The target is the crossover junction endodeoxyribonuclease RuvC from Cyanobacteriota.

Target sequence: MLTLQGKVILGIDPAIATIGYGAIQDDHVLDYGVIVTPAKSSIYDRLKQIHDDICELCQILKPDVVALEMPFFSREMTSANKVLRALGVIELALGECGLSEPIFLHQSQVKASVAKYGAQKSEIQQAVMMIFGLDAPPKPDDAADGLAIAFAAQSGARANVK

Starting minibinder sequence: SLERDREVRRSVRSLEPLIRRAGEPDPKKALEKIMRVLRRRHPDASEEDSERVRAGLRAFLRREYA

Predicted structure:
């Protein structure tokens, strides 16, 4: 894969309640934050907010590439259904903005790119701070995941799979 | 306080690249877009702090659009 030098890369960590995102260009952070949907709102309202916020992010940031982390589900996870629906809404919004197919990454690929296989959340946050020269780990905490996803995509994260 | 006012002005100034990138010609729409950006960075911000930032942002945009 050719380098993504000069490209604006938006990384998104799909979820229903709190969606972390981060946008980078080369070694610069353009923006990061979270989309928070209230648990008391209807699922329709939560999904609409996600859709509208993703559309707005694309309008402001004008990303060349979007990377999405595939959600990880355990057998005991009760919200998997809602997270998959949120992912679908995010993809729809990206398509409406005219963006090409996003890069999908597994959690392990993101961890290996920014830190190491099996890295804990605090290690990811510290690695993101060091990679981008930030004074402190990004707040809110989930925004660090968005930046990590964007970095992994920029780095060609799948290169080390055996 | 004066320290808080200085922090607000610095925070608003740090958003200038995003304001320019958005390219929104209507200052009222620009204000609302930037307030949404700030809420995404600071989802726990109090209503009082948010209104203080809104006032500072409004003043900043009036100068930029003048």
């Amino acid at each position: 894969m050719l380098t993504l030098q000069g490209k604006v890369i938006l990384g998104i960590d799909p979820a229903i309640a709190t969606i972390g995102y981060g946008a980078i260009q080369d070694d610069h952070v353009l923006d990061y934050g979270v989309i928070v949907t209230p648990a008391k709102s209807s699922i329709y309202d939560r999904l609409k907010q996600i859709h509208d916020d993703i559309c707005e992010l694309c309008q402001i940031l004008k990303p060349d590439v979007v990377a999405l982390e595939m959600p990880f589900f355990s057998r005991e996870m009760t919200s998997a259904n809602k997270v998959l629906r949120a992912l679908g809404v995010i993809e729809l919004a990206l398509g409406e903005c005219g963006l090409s197919e996003p890069i999908f990454l597994h959690q392990s690929q993101v961890k290996a790119s920014v830190a190491k296989y099996g890295a804990q959340k605090s290690e990811i946050q510290q690695a993101v701070m060091m990679i981008f020269g930030l004074d402190a780990p990004p707040k809110p905490d989930d925004a660090a995941d968005g930046l990590a996803i964007a970095f992994a995509a920029q780095s060609g994260a799948r290169a080390n799979v055996k | 306080s004066l320290e808080r006012d200085r922090e607000v002005r610095r925070s608003v100034r740090s958003l200038e690249p995003l304001i320019r990138r958005a390219g929104e010609p209507d200052p009222k729409k620009a204000l609302e877009k930037i307030m949404r950006v700030l809420r995404r960075r600071h989802p726990d911000a109090s209503e009082e702090d948010s209104e203080r930032v809104r006032a500072g942002l409004r003043a900043f945009l009036r100068r930029e659009y003048a």

All structures and outcomes here are computed predictions, and nothing is measured.

Problem: How does the A22F design stack up against the starting design on predicted binding?

Solution: Behind it. In the binder's first helix, A22 rests against target I60. With phenylalanine there, the binder cannot be placed reliably, perhaps because the ring needs more room than this spot offers. The starting sequence remains the working design.

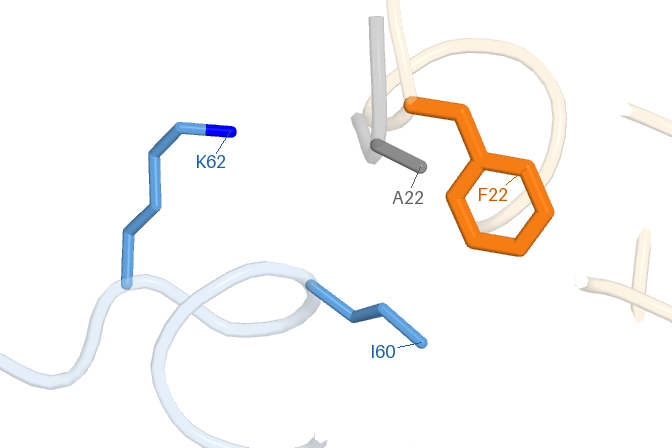
A22F beside target I60 and K62, with the old side chain gray, the new one orange and target residues blue. Dashes in these pictures mark polar contacts in a single prediction; only those that persist from model to model count as bonds in the text.

Problem: Is E24D+K28E+V37A predicted to bind more strongly than the working design?

Solution: Yes, far more strongly. Loop position 24 and second-helix position 28 have no lasting target contact before or after, while V37A, also in the second helix, removes a glancing contact with target D31 and I60. Elsewhere, binder L18 gains contact with target I60 and L61, and binder I19 with target I60, while binder R21 lets go of target L61 and K62. Better hydrophobic packing may explain the gain, but no single mutation can be credited. This becomes the working design.

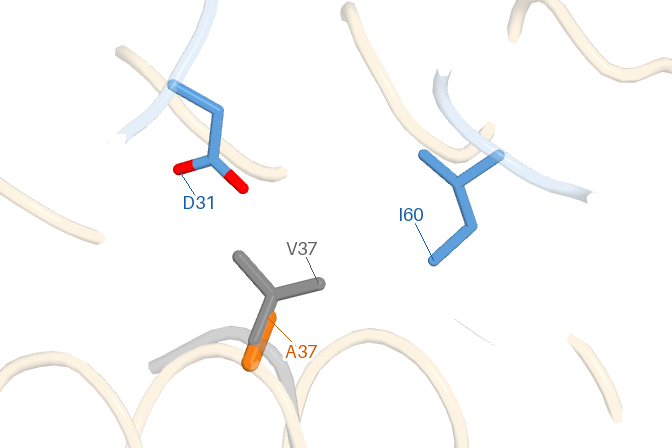
V37A with target D31 and I60.

Problem: Is S11A predicted to be an improvement on the working design?

Solution: No, it is a large step backward. Neither serine nor alanine at this first-helix position holds on to the target. Binder L18 loses its contact with target L61, but the contacts do not show why removing a hydroxyl has that effect.

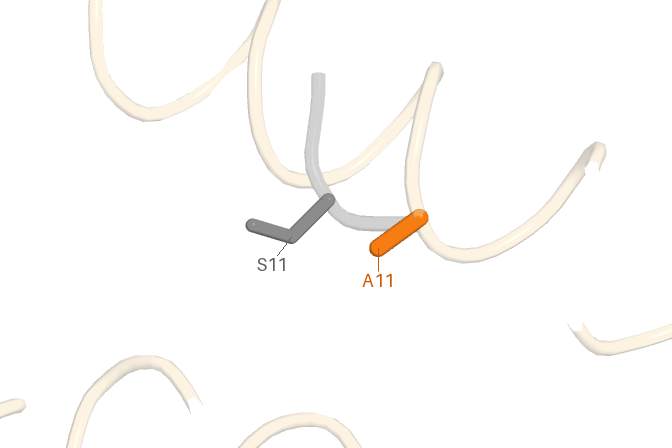
S11A, with no target residue near enough to draw.

Problem: Does P17A+D49V+G56A cost anything in predicted binding?

Solution: Yes, a great deal. Binder position 17 lies in the first helix, and 49 and 56 in the third. None engages the target steadily before or after, so the contacts leave the loss unexplained.

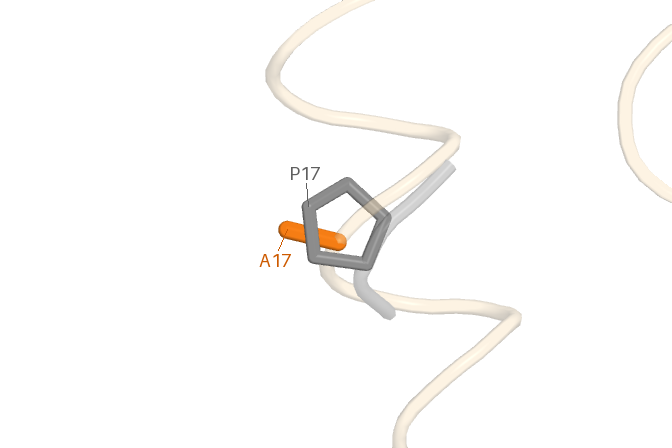
P17A, with no target residue within drawing range.

Problem: How does L15F compare with the working design on modelled binding?

Solution: It falls behind. In the first helix, L15 grazes target D31, whereas phenylalanine makes no lasting contact. Binder R21 recovers hydrogen bonds to target L61 and K62, but binder I19 leaves target I60. The larger ring may shift how the helix sits.

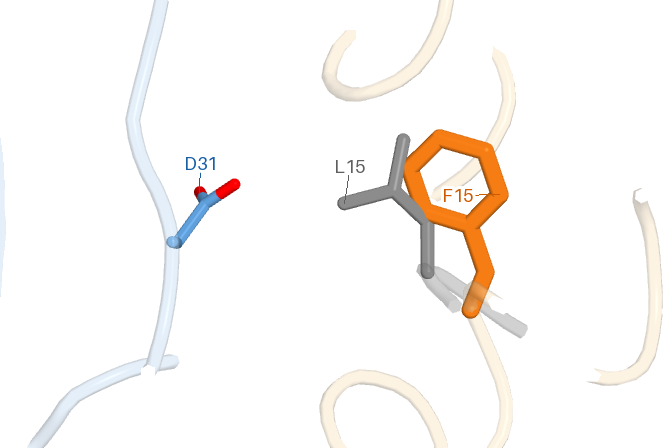
L15F with target D31.

Problem: Is E7Q+R36N+R40W expected to be a stronger binder than the working design?

Solution: No, a far weaker one. First-helix E7 only brushes target K139, but the second-helix arginines are closely engaged. R36 forms a salt bridge with target E56. R40 pairs with target D53 and E56, lies against and hydrogen-bonds to target Y21, and meets target V34 through packing and a backbone hydrogen bond. The mutant has no dependable placement. Losing positive charge beside an acidic patch is a plausible cause, though this design cannot separate the mutations.

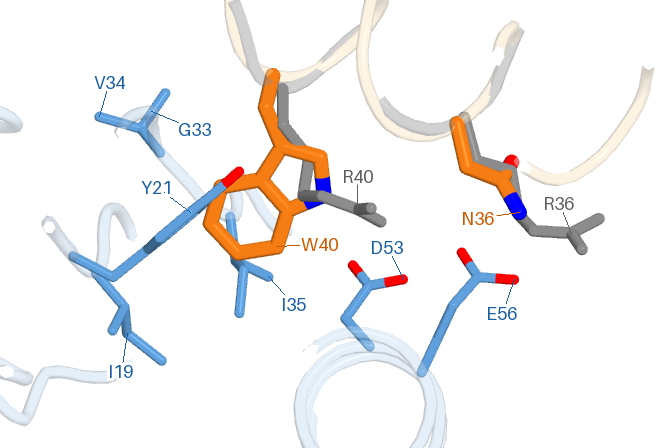
R40W and R36N overlaid on the earlier design's pose, with target I19, Y21, G33, V34, I35, D53 and E56.

Problem: Is L18K predicted to improve on the working design?

Solution: No, it is a major setback. From the first helix, L18 nestles against target D31, I60 and L61, while lysine keeps only a faint contact with I60. A charged tip probably suits this largely hydrophobic spot less well than branched, nonpolar leucine does.

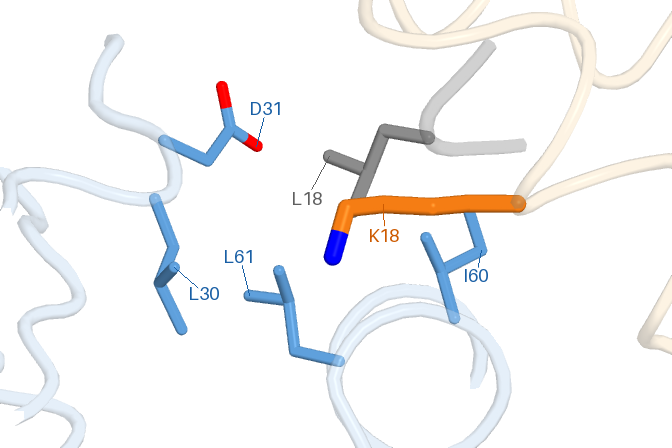
L18K with target L30, D31, I60 and L61.

Problem: Does I34M cost anything in computed binding?

Solution: No, it brings a predicted gain. In the second helix, I34 has no stable target contact, but methionine reaches target I60, probably because it is longer and more flexible. Binder R21 also regains its hold on target L61 and K62. In exchange, binder L18 leaves target L61, binder I19 leaves target I60, and binder R41 loses a hydrogen bond to the backbone of target Y32. I34M is carried into the working design.

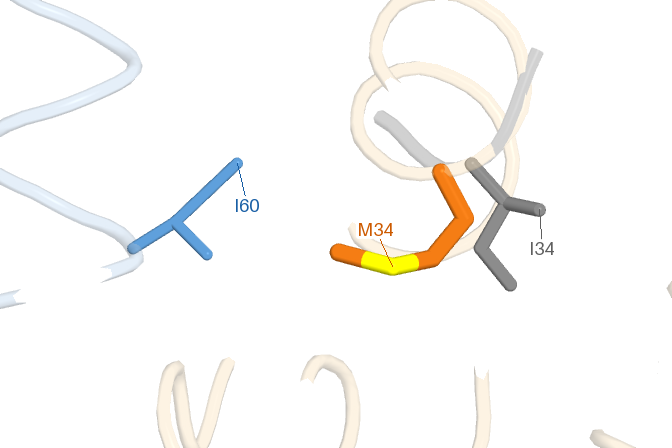
I34M with target I60.

Problem: Where does R21Y+K33Y+R41V stand against the working design on predicted binding?

Solution: Far behind it. First-helix R21 lies against target L61, hydrogen-bonds to that residue's backbone, and bonds to target K62 through its own backbone. In the second helix, K33 leans on target E56 and I60, and R41 forms a salt bridge with target D31. The mutant finds no convincing binding arrangement. Lost positive charge and added aromatic bulk could both contribute, but no mutation is isolated.

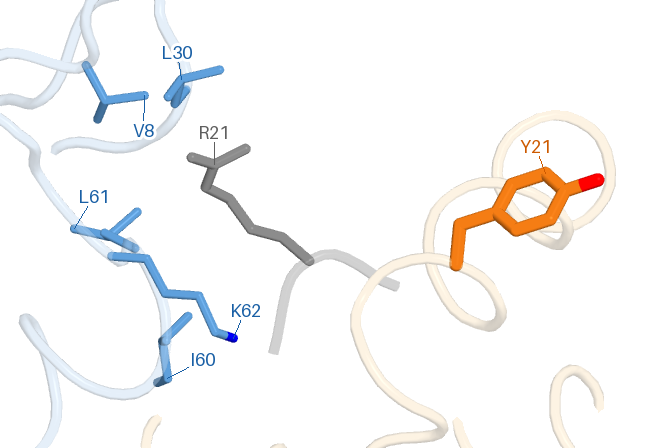
R21Y overlaid on the earlier design's pose, with target V8, L30, I60, L61 and K62.

Problem: With M34 now in place, is S11A predicted to bind more strongly than the working design?

Solution: No, the two are about equivalent, and S11 stays. Again, neither residue contacts the target steadily. The same mutation is very costly in the I34 background, so its effect seems to depend on the surrounding sequence.

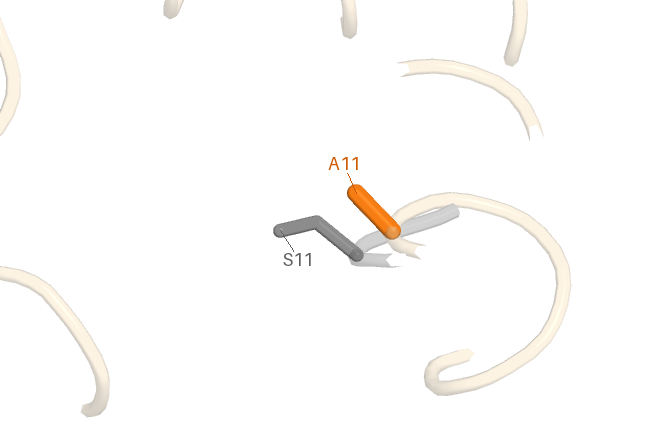
S11A in the M34 background, with no target residue close enough to show.

Problem: Is A22K+R36M+R40A expected to be an improvement on the working design?

Solution: No, it is much worse. Binder A22 sits against target I60 and bonds through its backbone to target K62, while R36 and R40 serve the target's acidic patch, with R40 now also touching target L57. The mutant's position on the target is uncertain. Crowding at position 22 and the removal of salt bridges are both possible reasons.

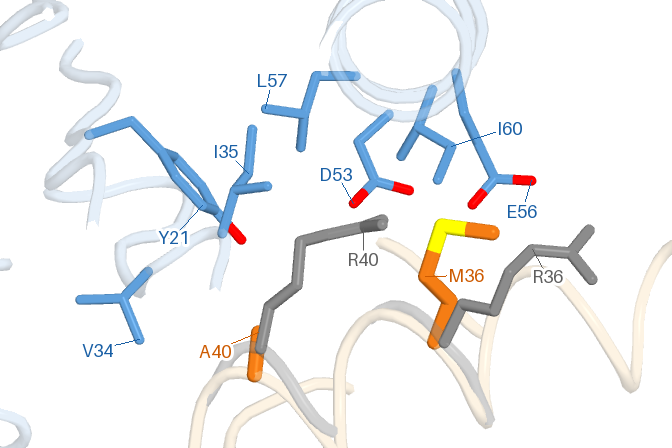
R40A and R36M overlaid on the earlier design's pose, with target Y21, V34, I35, D53, E56, L57 and I60.

Problem: Does M34L sacrifice any predicted binding?

Solution: Yes, a lot. Leucine loses methionine's contact with target I60. Binder L18 also leaves that residue, and binder R21 loses its packing with target L61 and its bond to target K62, although binder P17 now meets target L30. Since neither leucine nor isoleucine keeps a contact from here, reach and shape seem to matter beyond hydrophobicity alone.

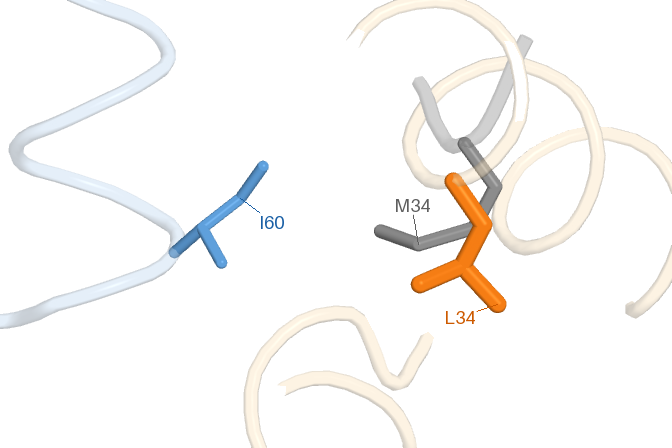
M34L with target I60.

Problem: How does R36N+R40I+R41M stack up against the working design on modelled binding?

Solution: Far behind it. These second-helix arginines supply the salt bridges to target D31, D53 and E56. With neutral replacements, no reliable complex emerges. This suggests that their charge matters as a group, without revealing each one's share.

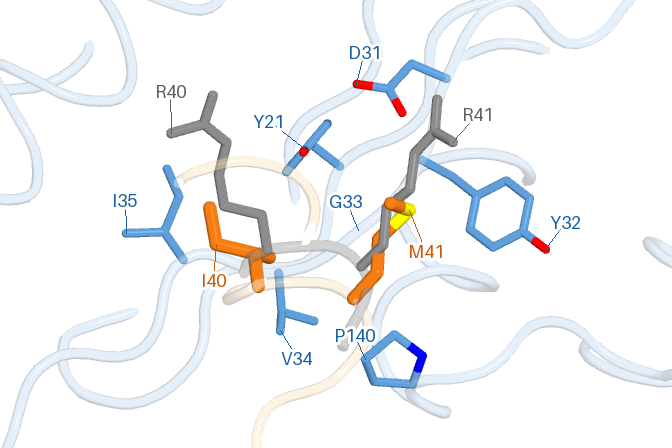
R40I and R41M overlaid on the earlier design's pose, with target Y21, D31, Y32, G33, V34, I35 and P140.

Problem: Is R20Q predicted to be a stronger binder than the working design?

Solution: No, it is roughly equivalent, and R20 stays. Neither arginine nor glutamine at this first-helix position has a persistent target contact, which may be why the charge is dispensable.

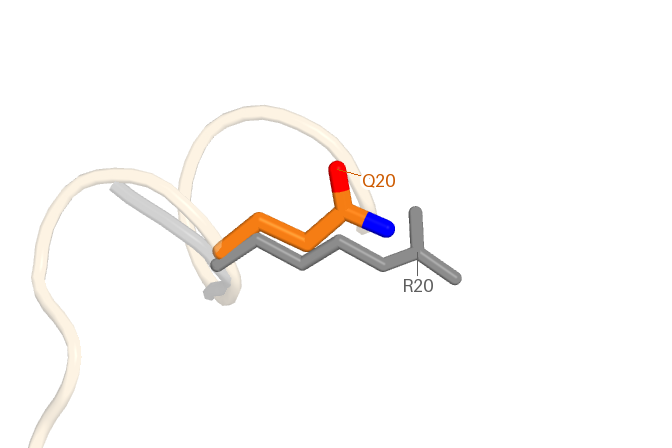
R20Q, with no target residue near enough to appear.

Problem: Is R36K+R40I+R41K predicted to be an advance on the working design?

Solution: No, it is a long step backward. Lysines keep positive charge at the positions that pair with target E56 and D31, yet the binder cannot be positioned with confidence. Isoleucine cannot reproduce the salt bridges of R40 or its hydrogen bond to target Y21. That may be enough to explain the result, so whether the lysines alone would be tolerated is unknown.

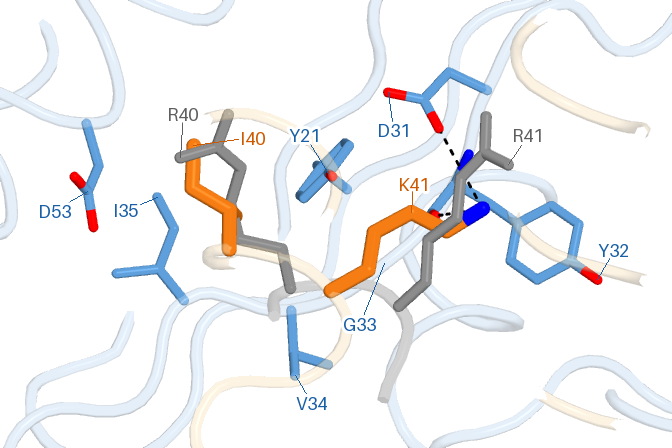
R40I and R41K with target Y21, D31, Y32, G33, V34, I35 and D53.

Problem: Does R40L carry a cost in predicted binding?

Solution: Yes, a large one. Leucine keeps the backbone hydrogen bond with target V34 and fits against target Y21, I35 and L57, and binder R21 adds a bond to the backbone of target K62. Gone are the salt bridges to target D53 and E56, the hydrogen bond to target Y21 and the packing with target V34. This design isolates position 40 and suggests that nonpolar contact cannot replace arginine's charged, hydrogen-bonding tip.

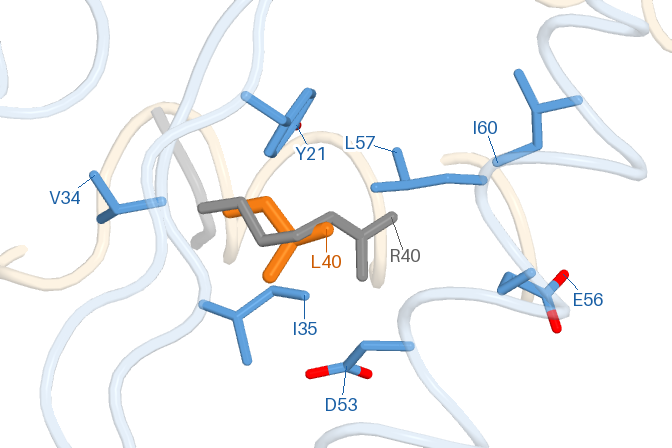
R40L with target Y21, V34, I35, D53, E56, L57 and I60.

Problem: How does L18R fare against the working design on predicted binding?

Solution: It trails by a wide margin. Arginine keeps leucine's contact with target I60 but trades target D31 for L61. Binder I19 regains target I60, and binder R41 its bond to the backbone of target Y32, while binder R21 loses its grip on target L61 and K62. Together with L18K, this suggests that a long, positive side chain fits poorly here, even when it makes contact.

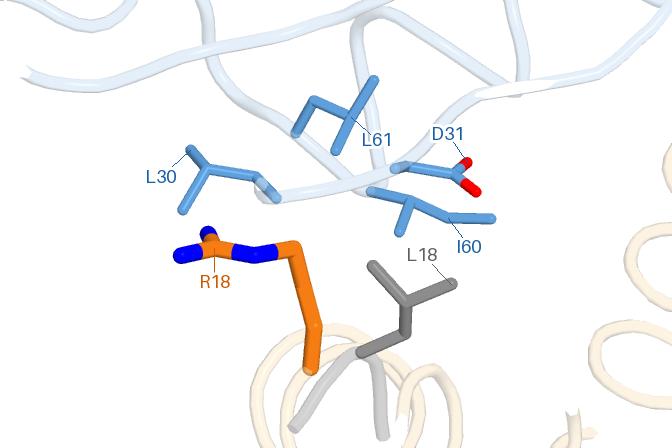
L18R with target L30, D31, I60 and L61.

The best design overall is E24D+K28E+I34M+V37A, with a confidently modelled interface and far better predicted binding than the start.

Final sequence: SLERDREVRRSVRSLEPLIRRAGDPDPEKALEKMMRALRRRHPDASEEDSERVRAGLRAFLRREYA

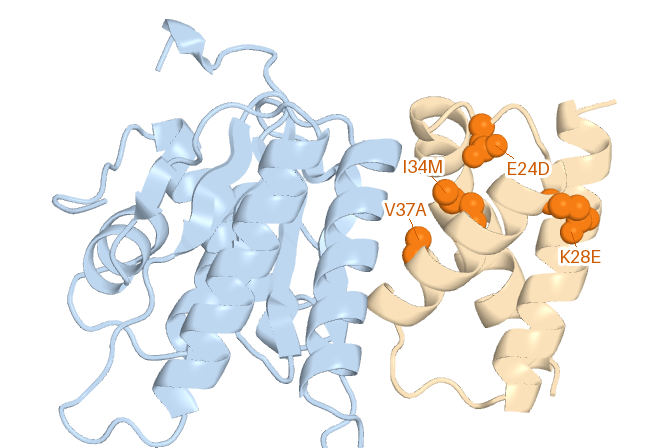
The whole final complex, with the target pale blue, the binder pale orange and side chains that differ from the start as orange spheres.

Against this target, the predictions favor a binder that matches the acidic residues and covers the hydrophobic patch at I60 and L61. Among the binder's charged residues, the evidence is clearest for arginine at 40, which links to target D53, E56, Y21 and V34. Binder R36 and R41 add salt bridges to target E56 and D31, respectively, though they are tested only in combinations.

Around target I60, the predictions favor leucine at binder position 18, a small alanine at 22 and a long, flexible methionine at 34, with K33 alongside. Binder R21 meets target L61 and K62, and the untested loop residue P43 rests on target V34 and P140. The predictions argue against neutralizing R40, placing positive charge at 18, phenylalanine at 15 or 22, or a branched side chain at 34. They also favor checking mutations outside the interface in each new background, since these too can be costly.